Mutations in a nanobody modelled against the nucleoside triphosphatase NudI

Target, NudI from Methanobrevibacter: MNDKWGLTVRGICEIDGEILLLKIRSKSKHDSHKWEIPGGKVKKGEFFDEALRREYLEETGLEIFIENLFDAIQRDYTACKSGEEVKSIQLIMKVNAKSKNVKISAEHEDYKWFSKEEINELYNQDLLSDASKIVFKK

Starting nanobody (VHH): QLQLVESGGGLVQAGGSLRLSCTASGSTLLMGWFRQGPGKEREFVASIIILFGITYYADSVKGRFTISRDNAKNTLYLQMNSLKSEDTAVYYCAALASSGDRGTRFHWGKGTRVTVSS

The site was a largely hydrophobic stretch of β-strands bordered by helices. All structures and binding outcomes here were computed, and none was measured. Numbering is sequential along each chain, with no antibody scheme applied.

In the starting model, the binder's Leu29, Leu51 and Phe52 gathered around the target's Trp5, while binder Ile54 and Tyr56 covered target Phe48. Binder Gly103 and Thr104 paired backbone to backbone with target Gln74. Each trial was compared with the parent, meaning the best design up to that point.

Trial 1, F106K, scored below the parent. The binder's Phe106 had rested against target Leu69, Asp71 and Ala72, and the lysine variant could not be placed reliably. Despite the nearby aspartate, this spot probably suited a hydrophobic side chain better than a charge that is costly to bury.

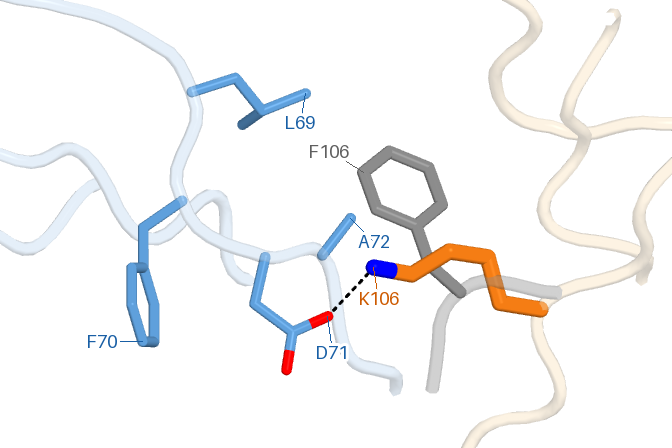
F106K beside target Leu69, Asp71 and Ala72, with the old side chain gray, the new one orange and target residues blue. Dashes in these pictures mark polar contacts in a single prediction; the text follows the consensus of the predictions, so the two can differ.

In trial 2, L51Y/I54A had a negative predicted effect. Binder Leu51 had touched target Trp5 and Ile89, and binder Ile54 had covered target Phe48. No dependable complex emerged. Tyrosine may have crowded the first patch, or alanine left the second uncovered.

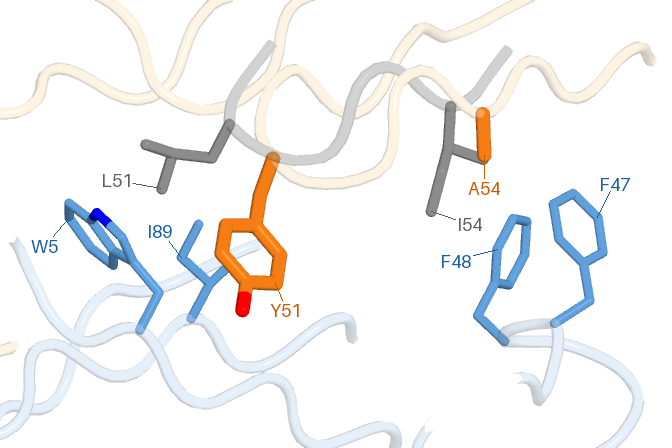
L51Y/I54A with target Trp5, Phe48 and Ile89.

Trial 3, L51I/T104Y, came out behind in the prediction. Its docking was uncertain, so the cause was too. Isoleucine moved a branch closer to the binder's backbone beside target Trp5 and Ile89, while tyrosine added bulk where the backbone had bonded to target Gln74. Either could have spoiled the fit.

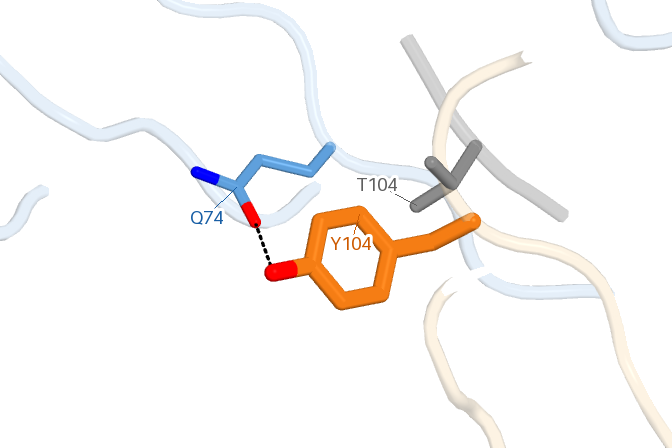
T104Y beside target Gln74.

F52P/I54V, in trial 4, was predicted to diminish binding. Binder Phe52 had lain against target Trp5 and Leu7. Proline removed that ring and restricted the backbone, while valine shortened the side chain facing target Phe48. Lost hydrophobic cover was a plausible cause, though the model settled on no clear arrangement.

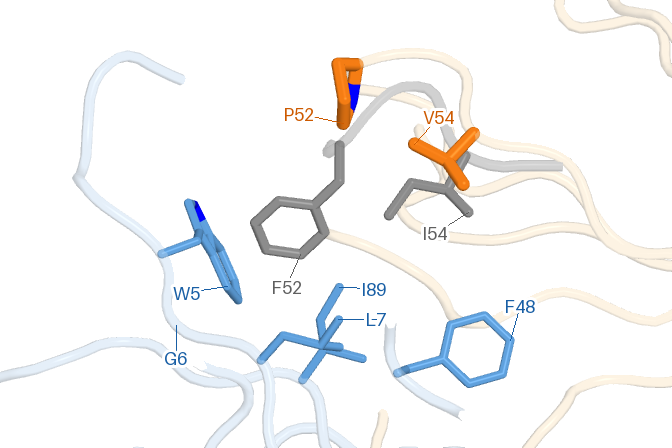
F52P/I54V laid onto the parent's pose, near target Trp5, Leu7 and Phe48.

For trial 5, R102M/G103R, the predicted effect was negative. Binder Arg102 had only grazed target Gln74 and Asp76, whereas binder Gly103 had made a backbone hydrogen bond to that glutamine. The variant had no trustworthy placement to show which mutation mattered. The starting design remained the parent.

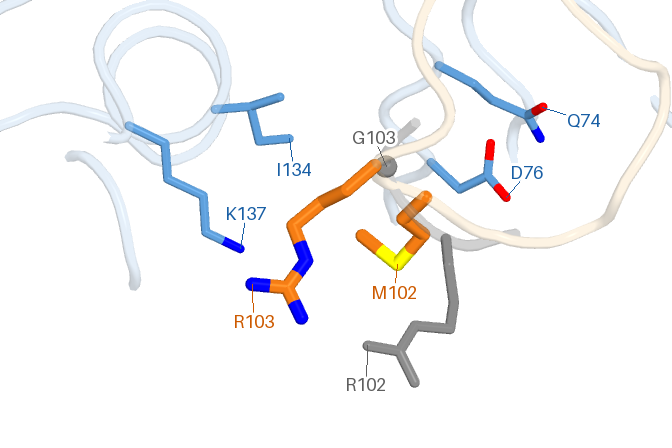
R102M/G103R with target Gln74, Asp76, Ile134 and Lys137.

Trial 6, S98Y/G103Y, scored far above the parent and replaced it. Binder Ser98 had made no consistent contact, but Tyr98 reached target Trp5. The binder's new Tyr103 lay against target Arg75 and Ile134 and hydrogen-bonded to target Asp130. The glycine's backbone bond was gone, but new hydrogen bonds joined binder Asp101 and Thr104 to target Gln74, and binder Arg102 to the backbone of target Asp76. The rings probably covered unused surface and helped seat the loop, although neither could be credited alone.

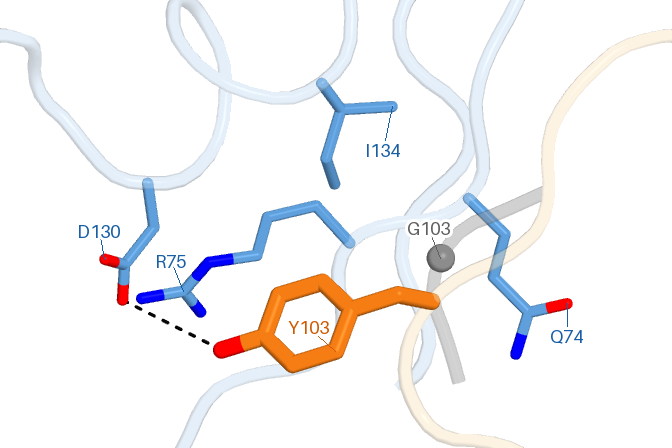
G103Y among target Gln74, Arg75, Asp130 and Ile134.

In trial 7, F106L was predicted to boost binding and was carried forward. The phenylalanine had contacted target Asp71 and Ala72, and leucine kept only Ala72. Binder Arg105 lost its salt bridge to target Asp71, and binder Arg102 lost a hydrogen bond to the backbone of target Asp76. These contacts did not explain the gain, though leucine, unlike the earlier lysine, kept the position hydrophobic.

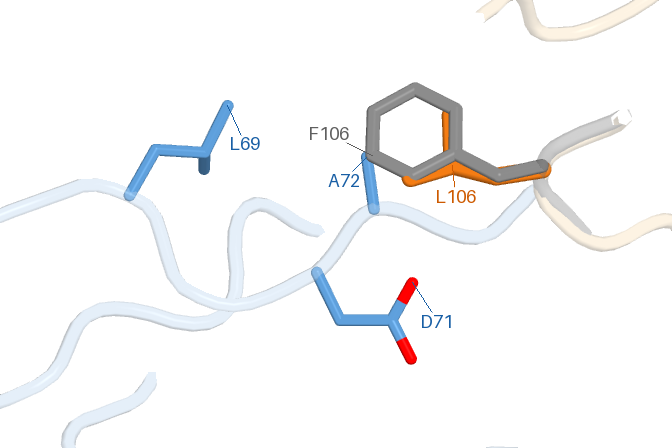
F106L beside target Leu69, Asp71 and Ala72.

Trial 8, L29D/S47I, came out far behind in the prediction. Binder Leu29 had nestled against target Trp5 and Ile89, while Asp29 instead hydrogen-bonded to target Gln74 and formed a salt bridge with target Lys87. Binder Ile47 gained a firmer contact with target Leu69. Among other shifts, binder Leu51 left target Trp5 and binder Ile54 left target Phe48. The new polar bonds apparently could not repay the lost hydrophobic packing.

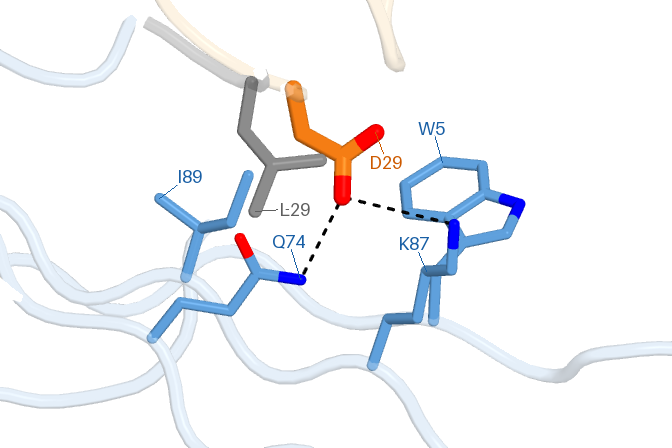
L29D with target Trp5, Gln74, Lys87 and Ile89.

Trial 9, L51P/T104S, had a positive predicted effect and became the parent. Proline preserved the leucine's contacts with target Trp5 and Ile89, and serine preserved the threonine's hydrogen bonds with target Gln74. Binder Leu29 now also touched that glutamine, and binder Tyr98 reached target Lys87. Smaller side chains, or a loop stiffened by proline, may have let these neighbours settle closer.

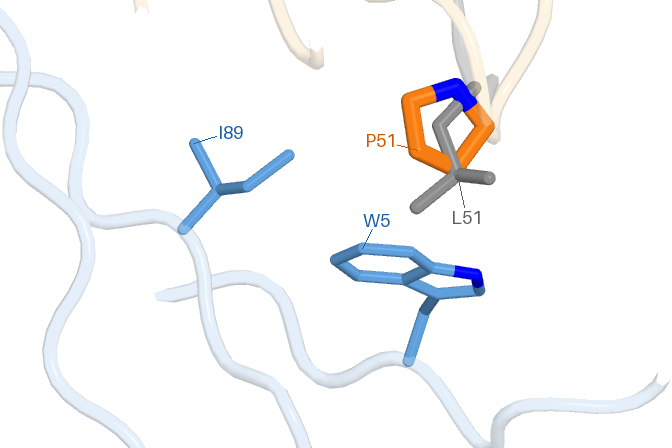
L51P beside target Trp5 and Ile89.

L96Y/R105F, in trial 10, was predicted to be very harmful. Binder Leu96 had sat against target Ala72 and Ile73, while binder Arg105 had only brushed target Ala72, Ile134 and Lys137. The variant found no convincing position on the target. One or both rings may have been too bulky so near the target's strand.

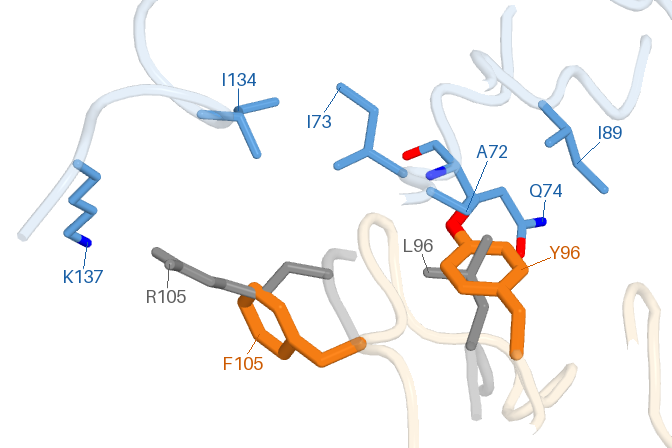
L96Y/R105F with target Ala72, Ile73, Ile134 and Lys137.

Trial 11, S104Y/L106Y, scored far below the parent. Binder Ser104 had bonded to target Gln74, and binder Leu106 had touched target Asp71 and Ala72, but the variant's binding mode was unresolved. Crowding would fit the earlier gains with smaller residues at both positions. Tyrosine at 104 had also featured in trial 3, though it was never tested alone.

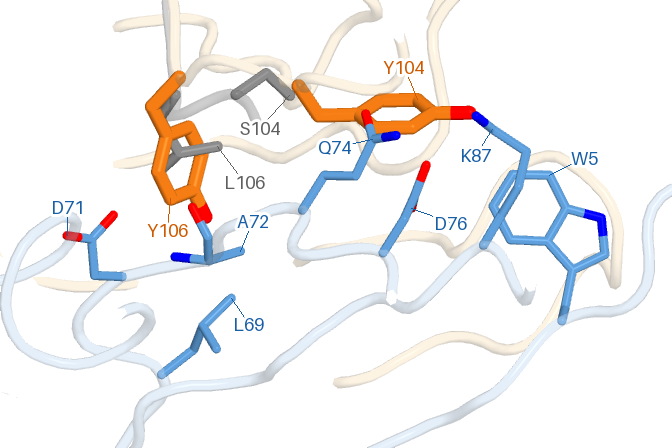
S104Y/L106Y laid onto the parent's pose, near target Asp71, Ala72 and Gln74.

In trial 12, S47Y was predicted to diminish binding. Tyrosine pressed against target Leu69, which serine had scarcely reached. Binder Arg105 regained its salt bridge to target Asp71, and binder Leu106 gained a backbone bond to target Ala72. However, binder Ile54 lost target Phe48 and binder Tyr56 lost target Met93. The Phe48 contact had also vanished in the variant carrying S47I, suggesting that bulk here displaced neighbouring packing.

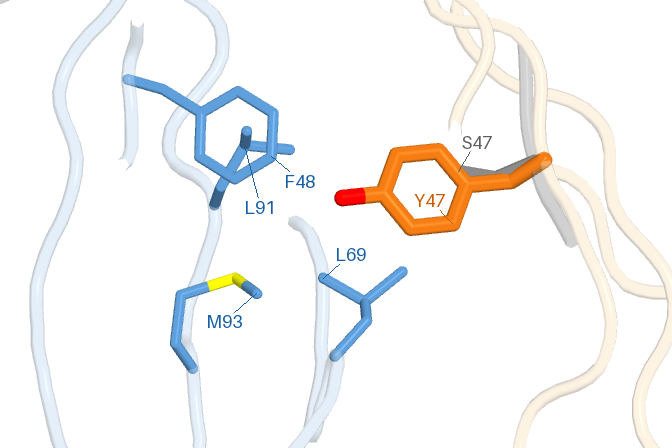
S47Y with target Phe48, Leu69, Leu91 and Met93.

Trial 13, Y98L, came out level in the prediction, and the parent was kept. Leucine still contacted target Trp5, but gave up the tyrosine's hydrogen bond to target Asp3 and its contact with target Lys87. Covering the tryptophan therefore seemed to be this position's main contribution.

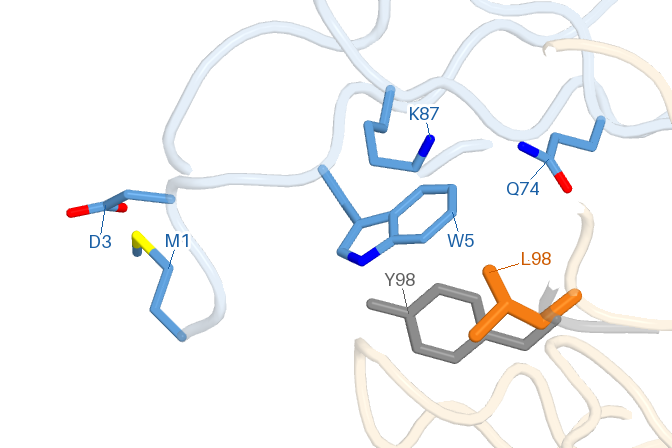
Y98L near target Asp3, Trp5 and Lys87.

R105N, in trial 14, was predicted to be harmless but no help, and was not adopted. Arginine had skimmed target Ala72, Ile134 and Lys137, and asparagine was similarly loose against target Ala72, Ile73 and Ile134. The positive charge appeared dispensable in this parent.

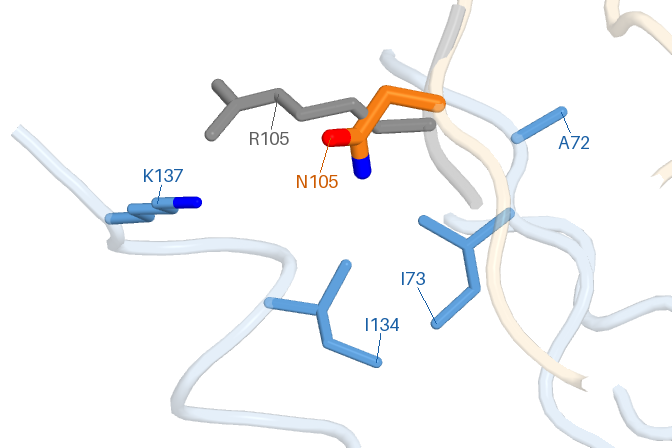
R105N with target Ala72, Ile73, Ile134 and Lys137.

Trial 15, Y56G/Y103L, had a strongly negative predicted effect. Binder Leu103 retained the contacts with target Arg75 and Ile134, whereas binder Gly56 lost the tyrosine's hold on target Phe48 and Met93. New contacts from binder Arg105, including the salt bridge to target Asp71, did not compensate. The missing ring at 56 was the likelier cause, although the mutations were not separated.

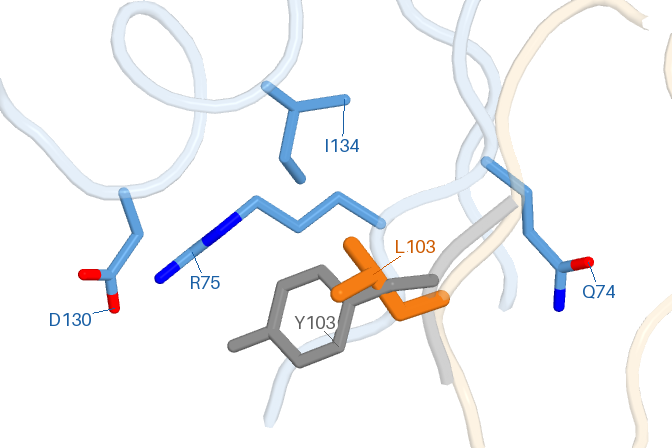
Y103L among target Gln74, Arg75, Asp130 and Ile134.

The best design overall came from trial 9 and carried L51P/S98Y/G103Y/T104S/F106L. It came out far ahead of the start in the prediction, with a confidently modelled interface.

Final nanobody: QLQLVESGGGLVQAGGSLRLSCTASGSTLLMGWFRQGPGKEREFVASIIIPFGITYYADSVKGRFTISRDNAKNTLYLQMNSLKSEDTAVYYCAALAYSGDRYSRLHWGKGTRVTVSS

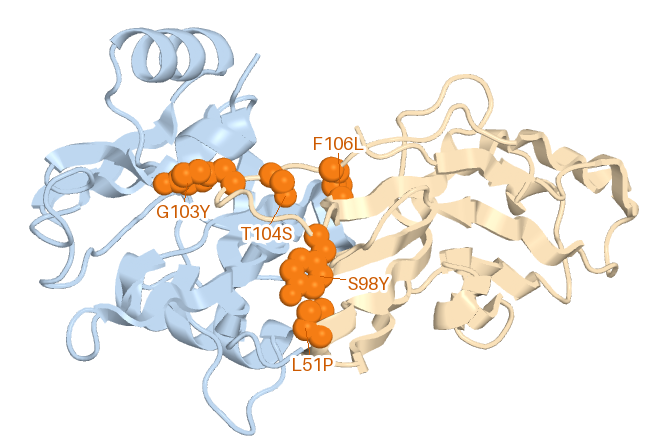
The whole final complex, with the target pale blue, the binder pale orange and the side chains that differ from the start as orange spheres.

The predictions favored a binder that kept the target's hydrophobic patches covered. Around target Trp5, that meant nonpolar side chains at binder positions 29, 51 and 52 (leucine, proline and phenylalanine in the best design), with tyrosine or leucine at 98. Over target Phe48 and Met93, it meant retaining binder Ile54 and Tyr56 and keeping position 47 small. Along the target strand, the favored loop hydrogen-bonded to target Gln74 and Asp76, with a small hydroxyl side chain at binder position 104, leucines at 96 and 106, and a tyrosine at 103 reaching target Arg75 and Ile134.

The predictions disfavored lysine at binder position 106 and bulk at 47. On the less certain evidence of paired mutations, they also disfavored charge at 29, aromatic rings at 96, 104 or 105, and trimming 52, 54 or 56. Added salt bridges did not rescue any variant that had given up hydrophobic packing.